An exposed tryptophan marks one end of the binding site on this bacterial ferritin-like domain-containing protein. From there, a strip of aliphatic side chains, bordered by charged ones, runs to a phenylalanine near the C-terminus.

Target: MAQVAPTIPHTAAMKNVNHNLISTLDNKLDAVWRYDTYIQDARQQGCMDCVRVLEQLKQEEIRQIQMLREEIAKHVQKGQFD

Starting binder, 88 residues: SRAEFILRELFDLAPELGGHETLVLAILNIALRHVRNLPPSTTRRERDRLEALVEGFAAWARRAAAGARPSRDAYRREIRKAVRRARQ

A model of the two together, with the target as the first chain:
Amino acid sequence: MAQVAPTIPHTAAMKNVNHNLISTLDNKLDAVWRYDTYIQDARQQGCMDCVRVLEQLKQEEIRQIQMLREEIAKHVQKGQFD
Amino acid sequence: SRAEFILRELFDLAPELGGHETLVLAILNIALRHVRNLPPSTTRRERDRLEALVEGFAAWARRAAAGARPSRDAYRREIRKAVRRARQ
Repeated sequence: MAQVAPTIPHTAAMKNVNHNLISTLDNKLDAVWRYDTYIQDARQQGCMDCVRVLEQLKQEEIRQIQMLREEIAKHVQKGQFD
Repeated sequence: SRAEFILRELFDLAPELGGHETLVLAILNIALRHVRNLPPSTTRRERDRLEALVEGFAAWARRAAAGARPSRDAYRREIRKAVRRARQ
């Protein structure tokens, strides 16, 4: 294993709720990426009904990502992202 | 790539929130996990690019920890510098 990434400063303890917000955001970003592949596959295979469903699901993920970003921002603004 | 998309979206949180240390460290830890878990099919060039992105964010985070409050533009400049250094 290469000389690892620079030494990270001491990690402050993080409450589970804040960790879970970030982890959920991470997972949903991954899902948004996967939807692009799924939509392209559906187009290439000619299932336009599949395309419509998958596009709707992707938009719902994007909306949920924005909700998470906003909640995280509120925690930081209030000094509660600890 | 998938990893690059995710990393850029996560890194964008920190500058908007004033570089809050706990958030920055959480984001950095997640980013390092993504780089560590890259598929075997990932090219060396893509690995180098992703590592440079992480290094740029880490450099920005050290400045934030030292009391600087970098803007989104400053963050992006640090990322670009890290990418250039990784390519030399």

Nothing here is measured in a laboratory: every structure and every outcome is a computed prediction.

The binder's first helix lies along the target's Trp33, Leu29, Leu25 and Ala73. A loop reaches the target's Phe81, and the second helix passes its Ile22 and Asp26. Each trial mutates the best binder so far, called the template, and is compared with it.

## Trial 1

Introducing Pro70Asp + Ser71Asp + Arg72Ile gives tighter predicted binding, and the variant becomes the template. None of these fourth-helix positions had a steady target contact, and only Asp71 now grazes the target, at Ile8 and Pro9. The binder shifts, bringing its Tyr75 onto the target's Ile8 while loosening second-helix contacts with the target's Met14 and Ile22. The repositioning may explain the gain, but no single mutation can be credited.

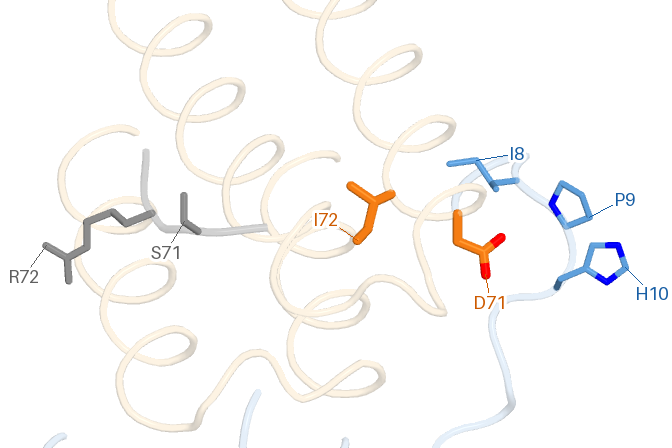
Ser71Asp and Arg72Ile near target Ile8, Pro9 and His10, with old side chains gray, new ones orange and target residues blue. Here and below, any dashes link polar atoms that lie close in one sampled model; the text goes by what most predictions agree on, which may be fewer bonds.

## Trial 2

Arg2Ile + Phe5Ile + His34Asn is predicted to fall far behind the template. Binder Arg2 paired with target Asp30 and lay against Trp33, while binder Phe5 covered target Leu29, Val32 and Trp33. Binder His34 hydrogen-bonded to target Asp26. The variant has no reliable placement, plausibly because isoleucine supplies neither arginine's charge nor phenylalanine's broad face.

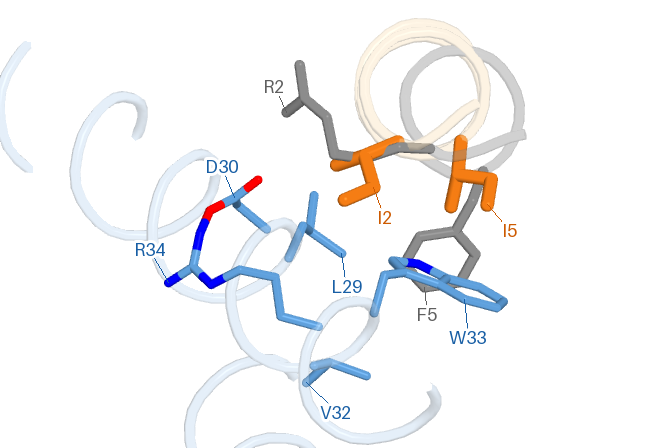
Phe5Ile and Arg2Ile beside target Leu29, Asp30, Val32 and Trp33.

## Trial 3

The Arg2Trp + Thr22Asp + Ile30Tyr variant binds far worse in the model. Its position on the target is uncertain, so only the old contacts offer clues. Tryptophan cannot reproduce binder Arg2's salt bridge, and replacing binder Thr22 with aspartate would put a negative charge beside target Asp82. Tyrosine also adds bulk where binder Ile30 met target Ile22 and Asp26.

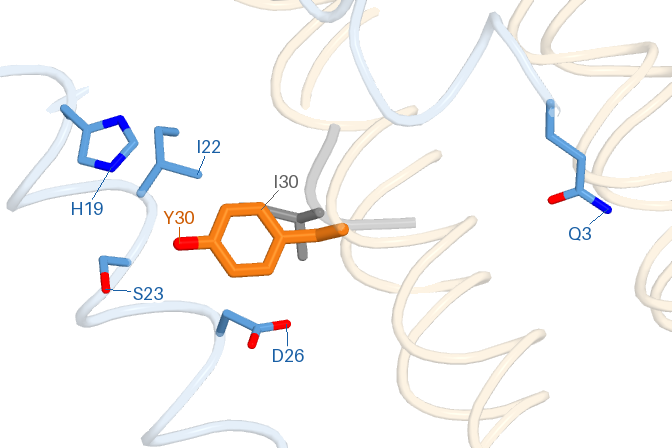
Ile30Tyr near target His19, Ile22 and Asp26.

## Trial 4

With Ser1Tyr, predicted binding is looser. Both serine and tyrosine only brush the target's Trp33, so the added ring finds no real stacking partner. Binder Thr22 even regains target Met14, and the contacts leave the decline unexplained.

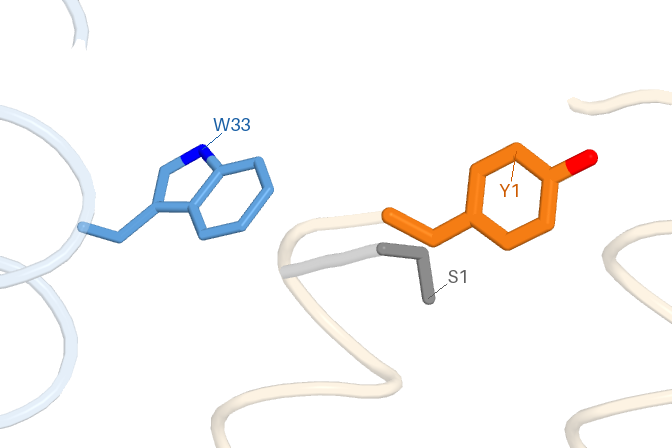
Ser1Tyr beside target Trp33.

## Trial 5

Leu17Tyr + His34Phe is expected to trail the template by a wide margin. Binder Leu17 rested on the target's Ala73 and Val76, a small nonpolar patch that tyrosine may overfill. Phenylalanine cannot make binder His34's hydrogen bond to target Asp26. Either change could account for the lack of a dependable docked structure.

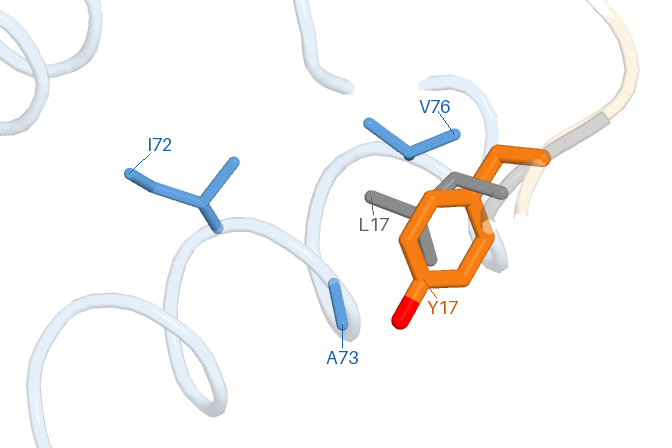
Leu17Tyr facing target Ile72, Ala73 and Val76.

## Trial 6

For Ser1Asp + Glu16Met + Leu23Arg, the modelled interface is much weaker. No clear binding arrangement emerges. Methionine removes binder Glu16's salt bridge to target Arg69, and arginine brings a charge to where binder Leu23 met target Phe81. Burying that charge is a likely cost, whereas binder Ser1 had little contact to lose.

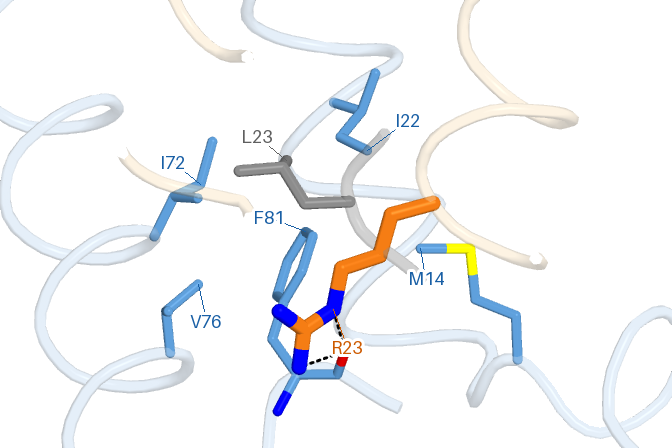
Leu23Arg among target Met14, Ile22, Ile72, Val76 and Phe81.

## Trial 7

Introducing Leu10Asp + Leu23Pro + Ala74Lys loosens predicted binding sharply. Binder Leu10 covered the target's Leu25 and Leu29, poor neighbors for a carboxylate. Proline replaces the leucine against target Phe81 and may distort the second helix. Binder Ala74 had no lasting contact, so the lost leucines are the likelier reasons the variant cannot be placed with confidence.

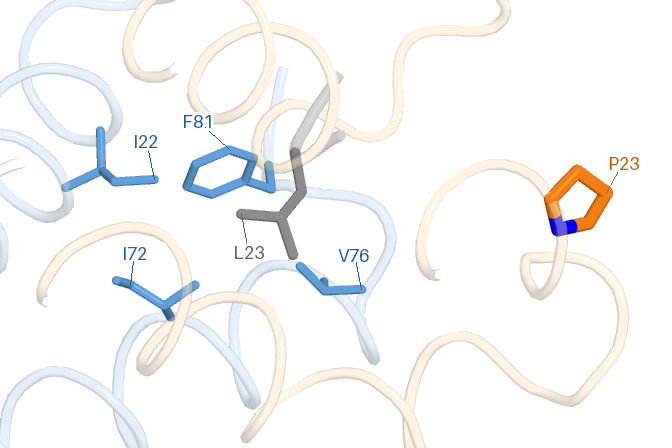
Leu23Pro, overlaid on the template's pose, near target Ile22, Ile72, Val76 and Phe81.

## Trial 8

His20Asn comes out ahead in the prediction and joins the template. Like histidine, asparagine in this binder loop touches the target's Val76 and Phe81. It also restores a hydrogen bond to the Phe81 backbone, present in the starting design but since lost, and binder Thr22 recovers target Met14. The compact amide seems better placed for that bond.

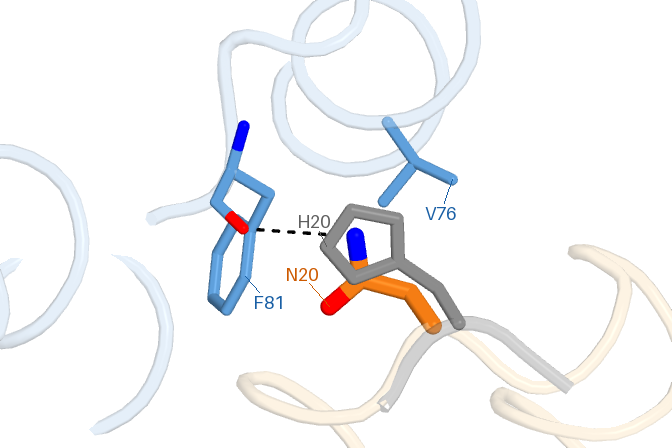
His20Asn beside target Val76 and Phe81.

## Trial 9

The Glu9Tyr + Leu10Met + Leu17Phe variant is predicted to bind about the same, and is not kept. Binder Tyr9 extends beyond target Leu29 to Leu25 and Ile65, and hydrogen-bonds to Arg69. Binder Met10 adds target Ile22 and Asp26, while binder Phe17 reaches target Ile72 as binder Leu13 loses it. More contact brings no net benefit, perhaps because gains and costs cancel.

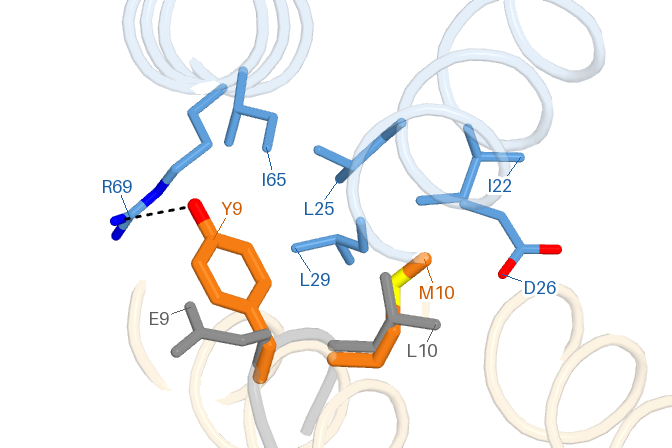
Leu10Met and Glu9Tyr with target Ile22, Leu25, Asp26, Leu29, Ile65 and Arg69.

## Trial 10

With Glu16Tyr + Asn20Arg, computed binding is far looser. Binder position 16, without a steady partner in this template, gains target Ala73. Binder Arg20, however, trades asparagine's packing and its bond to target Phe81 for a bond to the target's Val76 backbone. Binder Thr22 also leaves target Phe81, and binder Ile30 leaves target Ile22. Arginine is probably too long here, though it is not tested alone.

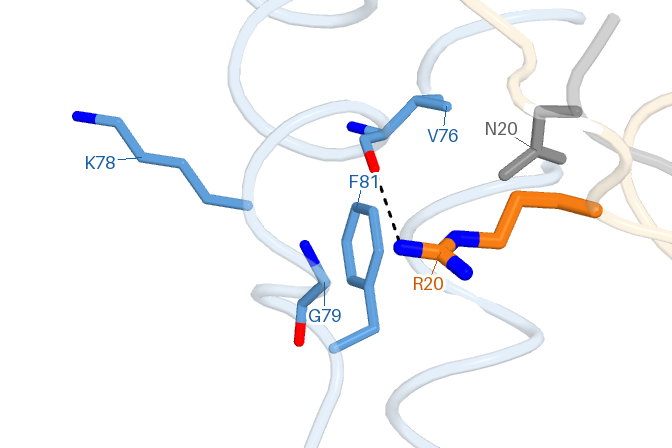
Asn20Arg near target Val76, Lys78, Gly79 and Phe81.

## Trial 11

Leu23Phe + Asp71Leu should, by the model, finish behind the template. Binder Phe23 keeps target Phe81 and adds Ile22 and Ile72, but binder Leu13 loses that same Ile72, which hints at crowding. Binder position 71 merely skims the target's N-terminal loop before and after. The two effects cannot be separated.

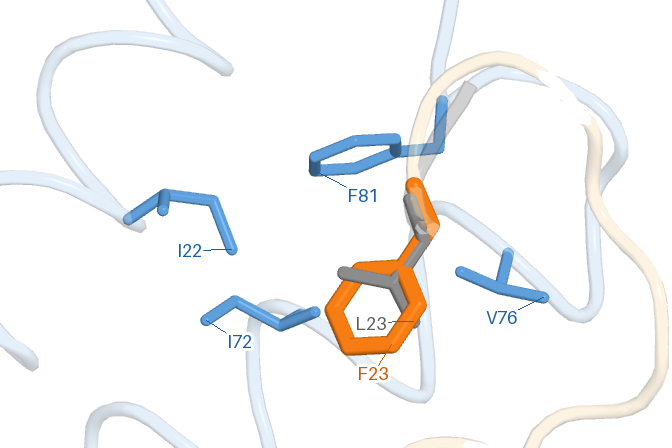
Leu23Phe among target Ile22, Ile72, Val76 and Phe81.

## Trial 12

For Arg80Lys, the predicted interface is about as good as before, and the template stands. This fourth-helix position has no steady contact with either side chain, and the swap preserves its charge.

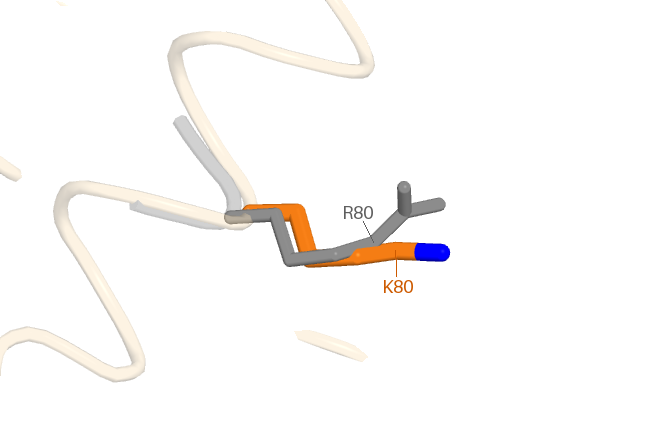
Arg80Lys, with no target residue close enough to draw.

## Trial 13

Introducing Glu16Lys + Arg33His + Asp71Ser leaves predicted binding steady, and the template is unchanged. Binder Lys16 sits near the like-charged target Arg69, and binder His33 gives up arginine's salt bridge to target Asp26. Binder Ser71 settles against target Pro9. Either these charges matter little or the new packing compensates.

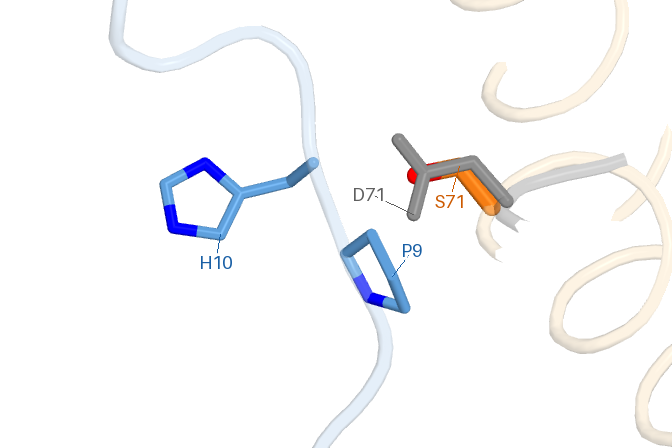
Asp71Ser beside target Pro9 and His10.

## Trial 14

Tested alone, Leu17Phe is predicted to lag the template. The ring touches the same target Ala73 and Val76 as leucine, while binder Leu13 loses target Ile72. The extra bulk seems to disturb neighboring packing, a cost that the accompanying mutations may have offset in trial 9.

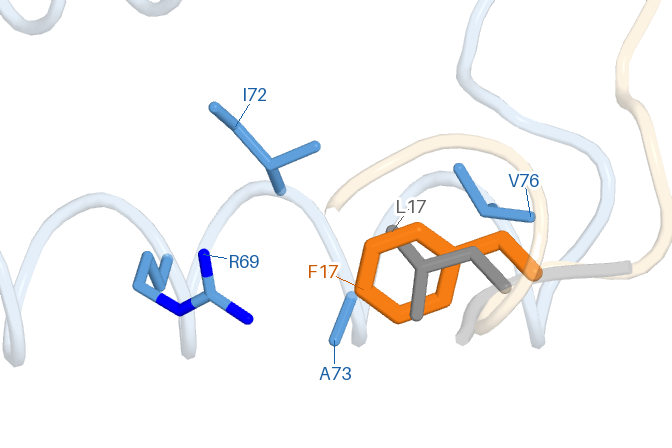
Leu17Phe facing target Arg69, Ile72, Ala73 and Val76.

## Trial 15

The Pro15Ile + Arg47Ile variant binds better in the model and becomes the template. Neither position holds a contact with the target, before or after. Yet binder Leu17 and Leu23 both gain target Ile72, and Leu23 also regains target Ile22. Removing a proline from the first helix may help seat these leucines, although a contribution from Arg47Ile in the third helix cannot be excluded.

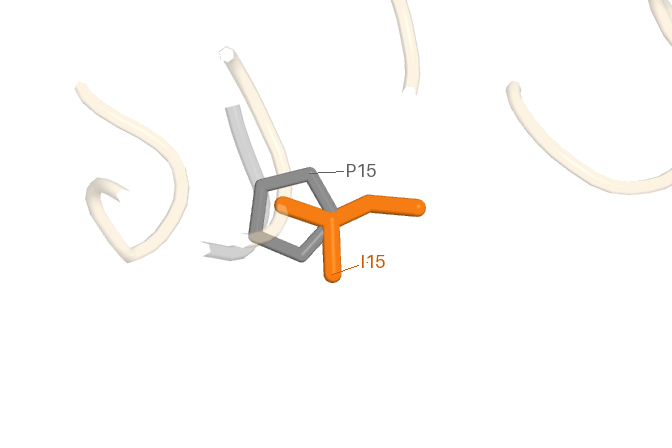
Pro15Ile, with no target residue close enough to draw.

## Trial 16

With Ile30Tyr + His34Ser + Arg77Gln, expected binding is looser. Binder Tyr30 lies against target Asp26 as isoleucine did, but binder Ser34 loses histidine's hydrogen bond to it, and binder Arg33's salt bridge also disappears. Binder Leu23 and Ile27 lose target Ile72 and Ile22, respectively. Position 77 stays clear of the target, so an unsettled second helix is the likelier cause.

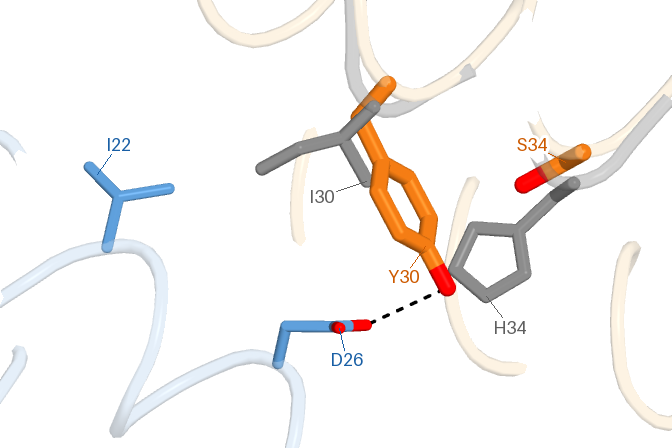
Ile30Tyr and His34Ser near target Ile22 and Asp26.

## Trial 17

Asp71Thr comes out level with the template in the prediction and is not adopted. Binder Asp71 rested on target Pro9, whereas threonine just reaches target Ile8. Neither that contact nor the negative charge appears essential.

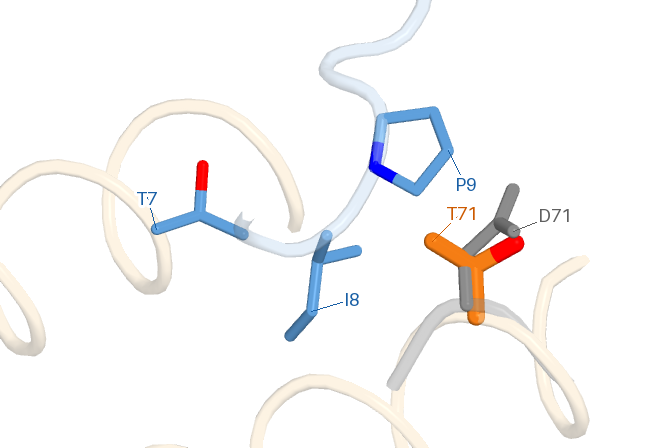
Asp71Thr beside target Thr7, Ile8 and Pro9.

## What the target wants

The best design is the template from trial 15, carrying Pro15Ile + His20Asn + Arg47Ile + Pro70Asp + Ser71Asp + Arg72Ile. It has a confidently modelled interface and is predicted to bind far better than the starting binder.

Final binder: SRAEFILRELFDLAIELGGNETLVLAILNIALRHVRNLPPSTTRREIDRLEALVEGFAAWARRAAAGARDDIDAYRREIRKAVRRARQ

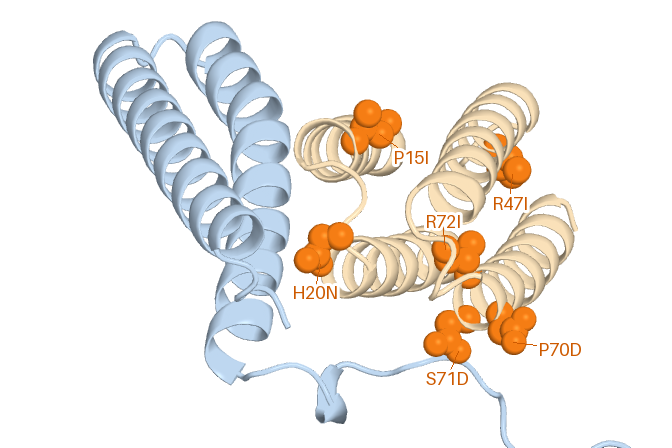
The final complex, with the target pale blue, the binder pale orange and the side chains that differ from the start as orange spheres.

The predictions favor a continuous nonpolar face. Binder Phe5, Ile6 and Leu10 cover the strip from the target's Trp33 to Leu25, while binder Leu13, Leu17 and Leu23 converge on target Ile72. Leucine appears the best size among those tried at 17 and 23.

At the edges, they favor a compact hydrogen-bonding side chain at binder position 20, with asparagine engaging the target's Phe81 backbone. They also support keeping binder Arg2 opposite target Asp30 and binder His34 opposite target Asp26, although both are changed only alongside other mutations. The charges at binder positions 16, 33 and 71 look more negotiable.

The predictions discourage charge or proline in place of the interface leucines, a long side chain at position 20, and aromatic bulk added merely to make more contacts. Positions outside the interface deserve attention too, since changing them can improve how the nonpolar face is predicted to sit on the target.